What does a binder do with an exposed tyrosine?

A tyrosine sits at the heart of this site, offering a flat aromatic face and one polar hydroxyl, with greasy side chains from neighboring helices around it. The target is a putative bacterial restriction endonuclease, or perhaps one domain of it. The binder is a nanobody, a single antibody domain that grips mainly through three loops, CDR1, CDR2 and CDR3. Both chains are numbered sequentially as shown.

Target sequence: MSLNINNMRKPWSREETIVAFYVYCKVPFKESGKENPIIRHYAQILGRSPSALNMKVGNIGRLDPDL

Starting binder: DVQLVESGGGLVQAGGSLRLSCAASGFTFSFSIMYWGRQAPGKGREWVSGISLSGGRAAYASSVKGRFTISRDNAKNTLYLQMNNLKPEDTALYYCVKIDADSIRALLRGEAYDYWGQGTQVTVSS

Predicted starting complex, target first:
């Protein structure tokens, strides 16, 4: 098994959550995804995978009362 | 110069309501993503709610979802936070924040944000 045994997703700090919210606002819903260049850009800056940031952005959207 | 001035705080009984305002000047308000933060005595700062440029997207911390409503009036350069069903745990200094790409870069480098309001105190008695 070559998978990382460390099952911790590092908790998202306040700063990282603010970044995720910023990305949520900048990326239209239909353009979201791990391939989106804005998502990839900020994921690299945060040291997280694009998939992790995309999931966090989706979770920010679940906190939107219109969803 | 960027200015953010919060108002509308005060002392309120649990279950009560308050409406906070943040008057903005010195920048193009309608092009800025905004959020409300708060800091309770002896605790770290918490992100409470944020809103997109047009007001078409908003999000809330789980602790306030369903009770707080963020809104903006771009014609009046004003950000709002309607707080309903207030709890003692909501007691904090509330402040509004402007974010853009530069503030995001500063945040990630551990530098101070330049665009903070002074805050308005909300105290919820039991």

The structures and outcomes here are computed, not measured: each effect rests on how a structure prediction model rates the interface.

The tyrosine is the target's Tyr22. In the starting model, the binder's Ile33 (CDR1), Ile99 and Ile104 (both CDR3) pack against it. Leu107 and Leu108, also in CDR3, cover the target's Glu15, Ile18, Val19, Ile45 and Leu46, while Arg57 in CDR2 reaches the target's Tyr24, Val27 and Pro28. This starting binder is the first "current lead"; a variant replaces it only by coming out ahead.

What happens when R57K/L107N changes one CDR2 residue and one CDR3 residue? The variant is predicted to bind much more weakly, so the current lead stays. The binder's Arg57 hydrogen-bonds to the backbone of the target's Tyr24 and Val27, and its Leu107 packs on Glu15 and Ile18. The model finds no reliable placement for either replacement. Polar Asn107 probably suits Ile18 less well than Leu, but the pair doesn't show which swap costs more.

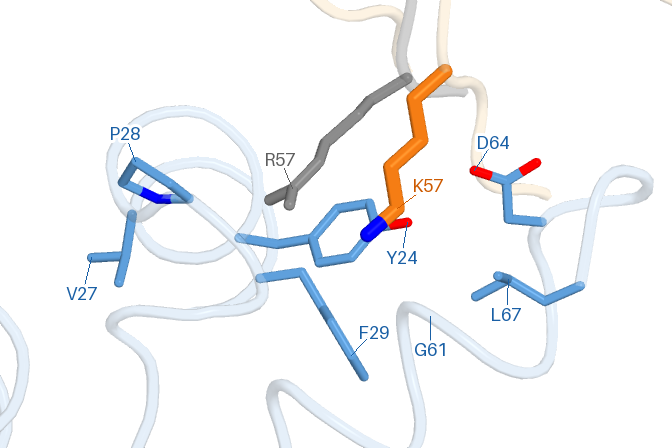
Close-up of R57K laid onto the earlier design's pose, with the old side chain gray, the new one orange and target residues including Tyr24, Val27 and Pro28 blue. Throughout, dashed lines are the polar contacts of just the one model drawn; the text goes by what most predictions agree on, which may be fewer bonds.

Does I33S/L107Y suit the greasy patch? It is predicted to bind worse, and the lead is unchanged. The binder's Ile33 packs on the target's Phe21, Tyr22, Cys25 and Lys26, and its Leu107 on Glu15 and Ile18. Neither new side chain is confidently positioned. Small, polar Ser33 likely gives up greasy contact, though Tyr107 may share the blame.

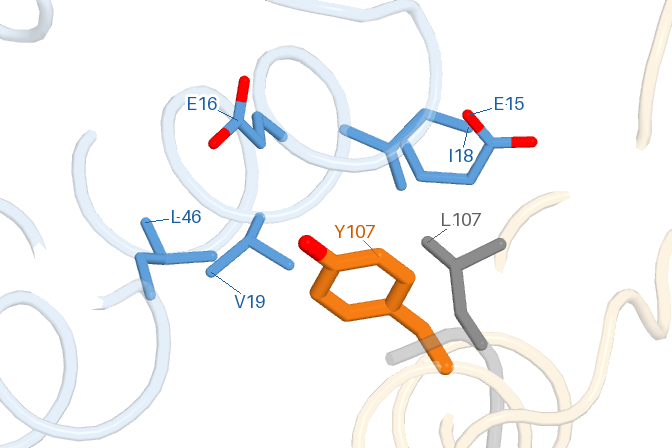
Close-up of L107Y, with the target's Glu15, Ile18, Val19 and Leu46 among the residues drawn.

Can I33P/R57Y hold the same ground from CDR1 and CDR2? This variant comes out behind in the prediction and is set aside. Ile33 starts out against the target's Phe21, Tyr22, Cys25 and Lys26; Arg57 starts out bonded to the backbone of Tyr24 and Val27. The new contacts can't be read with confidence. Tyr lacks Arg's long, charged chain, which may matter here, but the Pro swap is just as open to suspicion.

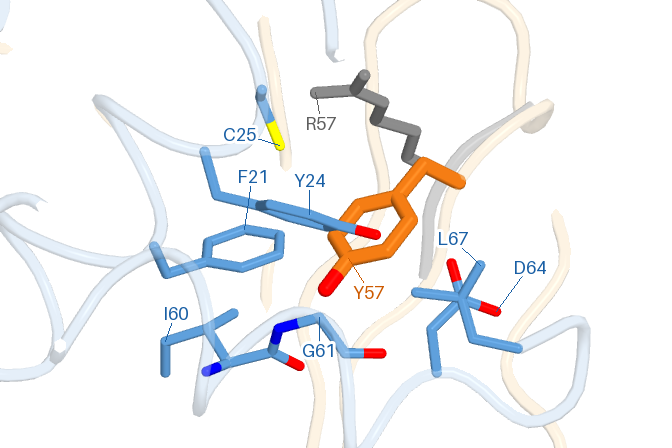
Close-up of R57Y laid onto the earlier design's pose, with the target's Phe21, Tyr24, Cys25 and Asp64 among the residues drawn.

What does A58Q/L107Y do, with one swap at the edge of the site and one in CDR3? It is predicted to be harmful, and the lead stays. The binder's Ala58 only grazes the target's Tyr24, Asp64 and Pro65, so there is little contact to lose there. Leu107 has more at stake, against Glu15 and Ile18. Tyr's polar hydroxyl may be less welcome than Leu's plain greasy chain, although the model settles on no clear arrangement for either swap.

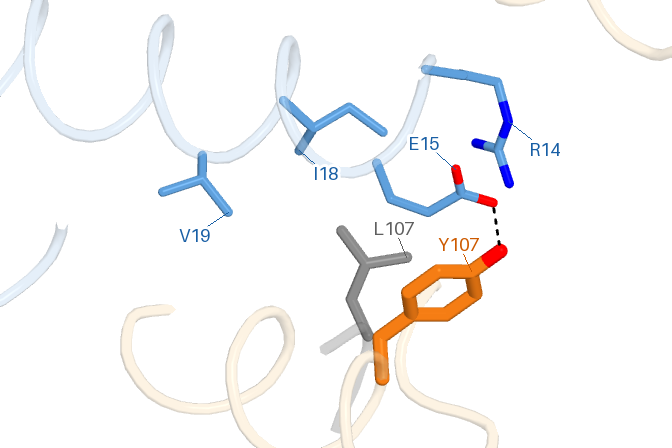
Close-up of L107Y, with the target's Arg14, Glu15, Ile18 and Val19 drawn.

Would I51F/D100L, which adds an aromatic ring in CDR2 and grease in CDR3, improve the fit? The prediction is a large loss, and the variant is dropped. Before the swaps, the binder's Ile51 lightly touches the target's Phe21 and Cys25, and its Asp100 lightly touches Tyr22. Afterwards neither residue has a trustworthy position. Phe is bulkier than Ile and may crowd this spot, but D100L could also contribute.

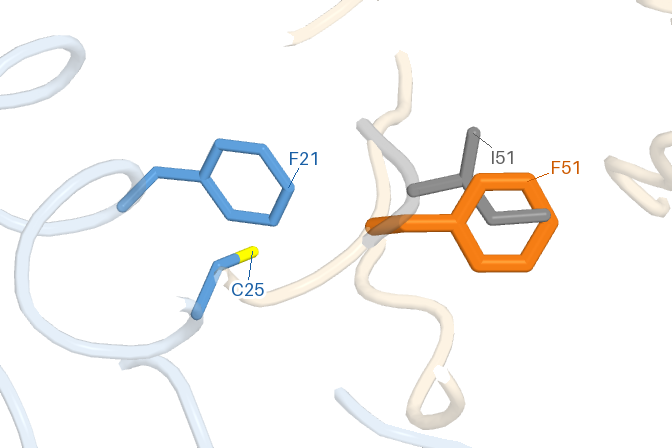
Close-up of I51F laid onto the earlier design's pose, with the target's Phe21 and Cys25 drawn.

How does R57Y fare beside a different partner, in R57Y/Y113A? It is predicted to bind more weakly, so nothing is carried forward. The binder's Tyr113, late in CDR3, has no lasting contact with the target, whereas Arg57 bonds to the backbone of Tyr24 and Val27. Losing Arg's long, charged chain is the likelier cost, but the new pose is too uncertain to confirm it.

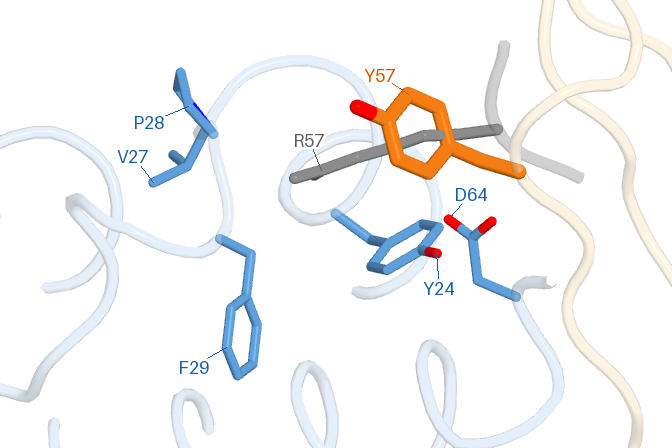
Close-up of R57Y, with the target's Tyr24, Val27, Pro28, Phe29 and Asp64 drawn.

What does L53S do on its own, in CDR2? It is predicted to bind more tightly and becomes the current lead. Neither Leu53 nor Ser53 holds a steady contact with the target, and elsewhere a hydrogen bond from the backbone of the binder's Ala101 to the target's Tyr22 disappears. The contacts therefore don't explain the gain. Because this swap is alone, the gain does belong to it.

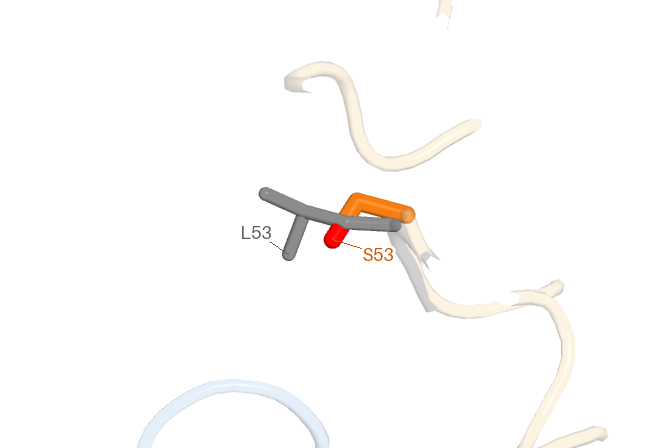
Close-up of L53S, with no target residue close enough to be drawn.

With Ser53 in place, what does R57K/Y113F do? The pair comes out ahead in the prediction and is the new current lead. The binder's Lys57 keeps everything Arg57 has at this stage: hydrogen bonds to the backbone of the target's Tyr24 and Val27, and packing on Tyr24. Lys is also long and positively charged, which probably lets it stand in. Residue 113 touches nothing steadily before or after, so the source of the gain is unclear.

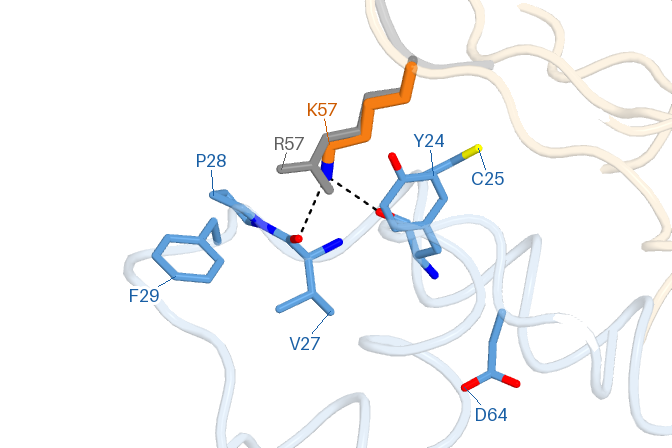
Close-up of R57K, with the target's Tyr24, Cys25, Val27, Pro28, Phe29 and Asp64 drawn.

Can larger or longer greasy side chains serve at the center, as in I33M/I104W? The model predicts a heavy loss, and the lead stands. The binder's Met33 keeps the target's Tyr22 and Cys25 but gives up Phe21 and Lys26. Trp104 keeps Tyr42 and gains Ile45 but leaves Val19 and Tyr22. New contacts form elsewhere, including a hydrogen bond from the binder's Tyr35 to the target's Arg14, yet they don't make up for it. Trp's bulk may not fit where Ile does, though the two swaps can't be separated.

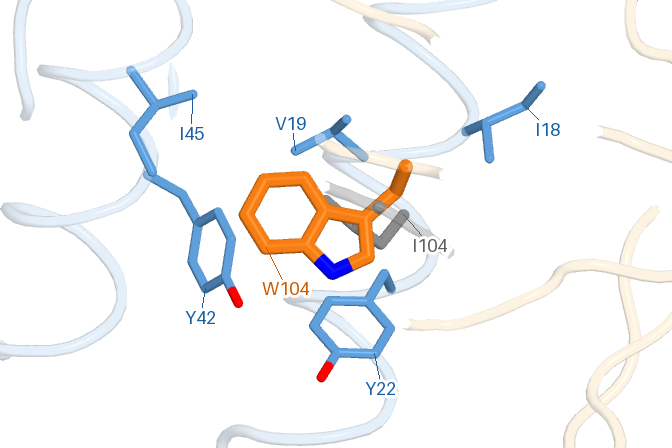
Close-up of I104W, with the target's Ile18, Val19, Tyr22, Tyr42 and Ile45 drawn.

What follows from G50R/L107N, which puts a large charge in CDR2 and a polar group in CDR3? It is predicted to bind far worse and is not kept. The binder's Gly50 just brushes the target's Phe21, and Leu107 packs on Glu15 and Ile18. Neither replacement is placed with confidence. A bulky charged Arg is probably a poor neighbor for Phe21, and polar Asn a poor one for Ile18; their shares remain unknown.

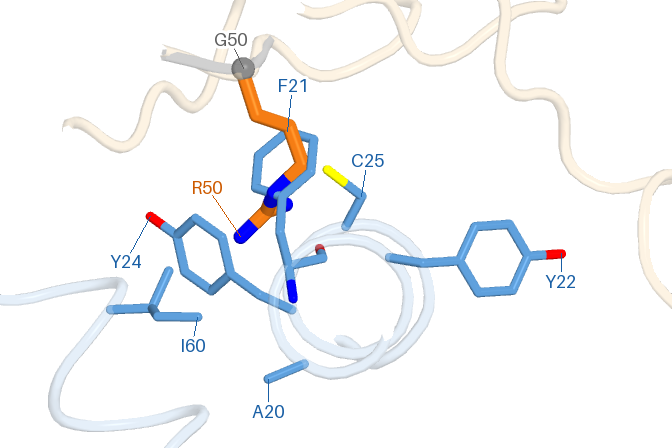
Close-up of G50R laid onto the earlier design's pose, with the target's Phe21, Tyr22, Tyr24 and Cys25 among the residues drawn.

Does the shape of a greasy residue matter, as I99L/F113S asks within CDR3? The pair is predicted to be helpful, and both swaps join the current lead. The binder's Ile99 packs on the target's Phe21 and Tyr22; Leu99 packs on Ile18 and Tyr22. Leu108 also shifts from Ile45 to Leu46. Leu and Ile are equally greasy, so the core contact with Tyr22 plausibly survives. Residue 113 still has no steady contact, and the gain can't be assigned to either swap.

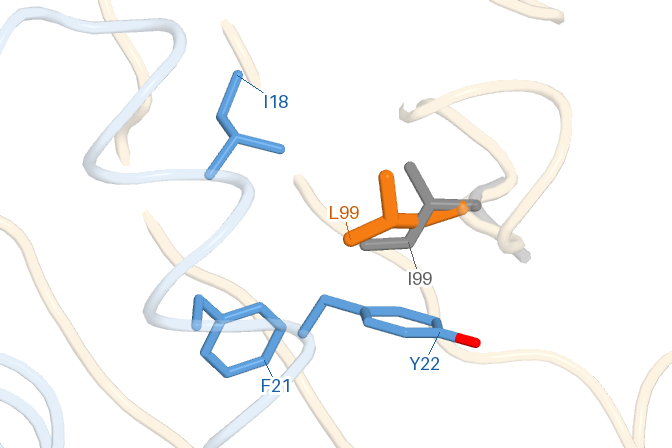
Close-up of I99L, with the target's Ile18, Phe21 and Tyr22 drawn.

What if position 99 goes back while position 57 gets shorter, in K57T/L99I? The variant falls far behind in the prediction, and the lead remains. The binder's Ile99 packs on the same target residues as Leu99, Ile18 and Tyr22. Thr57 still packs on Tyr24 but loses the hydrogen bonds to the backbone of Tyr24 and Val27, probably because it is too short. The binder's Ala58 also loses its backbone hydrogen bond to the target's Asp64. This points toward position 57 without proving it.

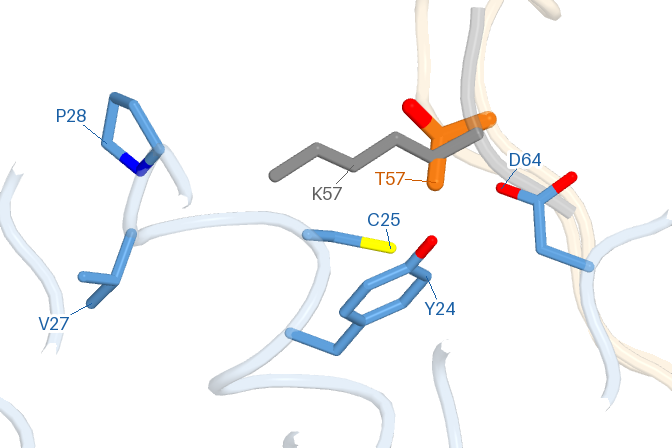
Close-up of K57T, with the target's Tyr24, Cys25, Val27, Pro28 and Asp64 drawn.

Could two aromatic rings do the work, as in I33Y/K57F? A large loss is predicted, and neither swap is kept. The binder's Ile33 covers the target's Phe21, Tyr22, Cys25 and Lys26, while Lys57 bonds to the backbone of Tyr24 and Val27. Phe's side chain can't form hydrogen bonds, which may explain part of the loss. The variant's own contacts are too uncertain to say more.

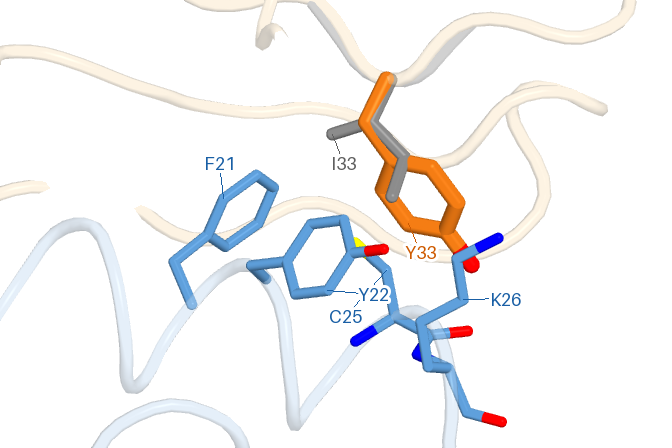
Close-up of I33Y laid onto the earlier design's pose, with the target's Phe21, Tyr22, Cys25 and Lys26 drawn.

What does K57P/L108F do, pairing a rigid residue with a larger greasy one? It is predicted to bind much more weakly, so the lead holds. The binder's Phe108 keeps the target's Val19 and Leu46 and adds Ile45. Pro57 keeps Tyr24 but loses both backbone hydrogen bonds, as its side chain has no group to make them. Ile33 also loses Lys26. The lost bonds are a reasonable suspect, but Phe108 isn't cleared.

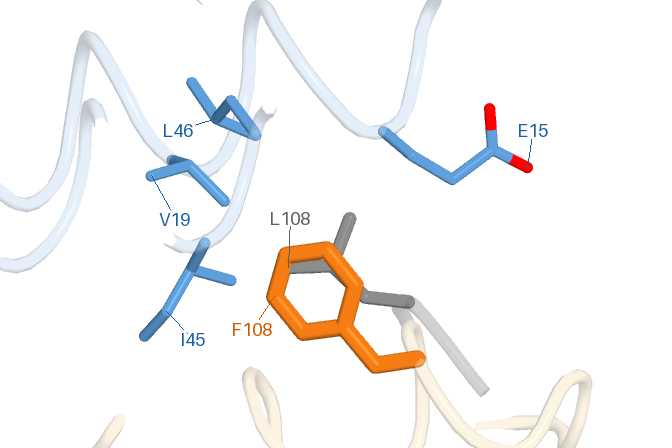
Close-up of L108F, with the target's Glu15, Val19, Ile45 and Leu46 drawn.

What does I51W do, tested alone in CDR2? It is predicted to be very harmful and is rejected. The binder's Trp51 still only grazes the target's Phe21. Around it, Leu99 gains Phe21 and Leu108 gains Ile45, but Ile33 loses Lys26, Lys65 loses Leu63, and Ala58 loses its backbone hydrogen bond to Asp64. The likely reason is size: Trp is much larger than Ile and may disturb its surroundings.

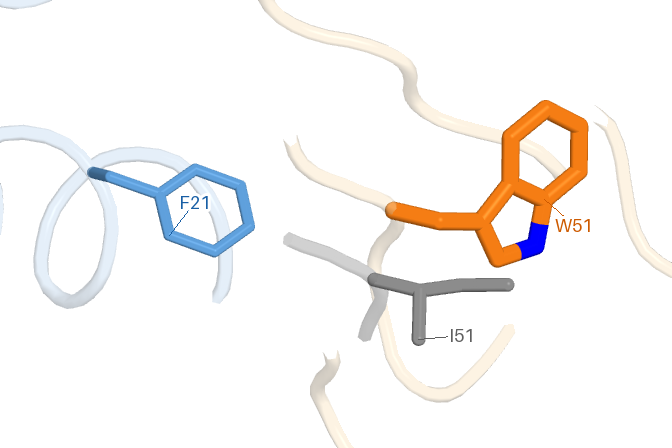
Close-up of I51W, with the target's Phe21 drawn.

Can rings at two CDR3 positions help, as in D100Y/L107F? The variant comes out far behind in the prediction, and the current lead stays. The binder's Phe107 keeps the target's Glu15 and Ile18 and even adds Val19, while Tyr100 loses Asp100's light touch on Tyr22. Ala59 and Tyr60 pick up contacts too, and Ile33 loses Lys26. The contacts don't account for so large a loss.

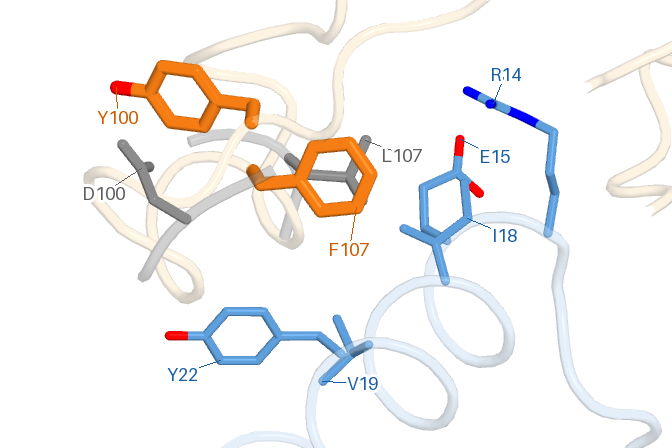
Close-up of L107F and D100Y, with the target's Arg14, Glu15, Ile18, Val19 and Tyr22 drawn.

The best design overall is therefore the lead carrying L53S, R57K, I99L and Y113S. It is predicted to bind far better than the starting binder, with moderate confidence in its modelled interface.

Final binder: DVQLVESGGGLVQAGGSLRLSCAASGFTFSFSIMYWGRQAPGKGREWVSGISSSGGKAAYASSVKGRFTISRDNAKNTLYLQMNNLKPEDTALYYCVKLDADSIRALLRGEASDYWGQGTQVTVSS

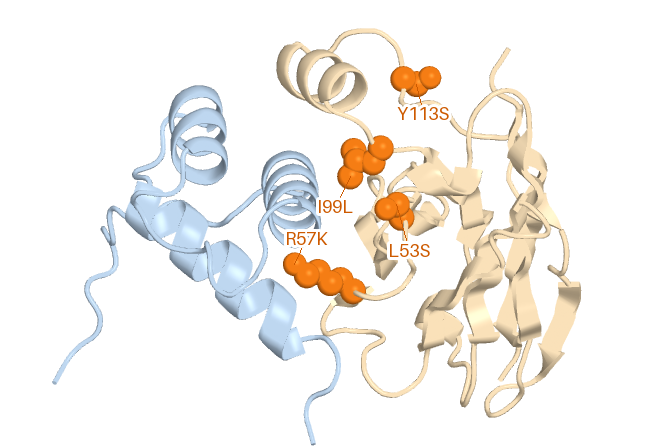
The whole final complex, with the target pale blue, the binder pale orange and the side chains that differ from the start shown as orange spheres.

What, then, does this target want from a binder? The predictions favor a compact greasy surface around the target's Tyr22: Ile at binder position 33, Leu at 99, Ile at 104, and Leu at 107 and 108. Ile at 99 keeps similar contacts. Every replacement tried at 33, 104, 107 and 108 sits in a losing variant, but always with a partner, so the case for each is suggestive rather than settled. At 107, Asn, Tyr and Phe all appear in losing variants, and Phe does so despite good contacts.

Position 57 seems to need a long, positively charged side chain that can hydrogen-bond to the target's backbone at Tyr24 and Val27. Arg and Lys both do this in the models, while Tyr, Thr, Phe and Pro appear only in losing pairs. Position 51 gives the clearest warning: Trp alone is predicted to do great harm, so a modest Ile is the safer choice. Bulk or charge at Gly50 also looks risky, on the evidence of one paired test.

Finally, residues without steady target contact still matter. Ser at 53 brings a predicted gain by itself, and Ser at 113 belongs to the best design, though its own share is unknown. More contacts do not guarantee a better prediction, and only an experiment can show whether any of these designs binds.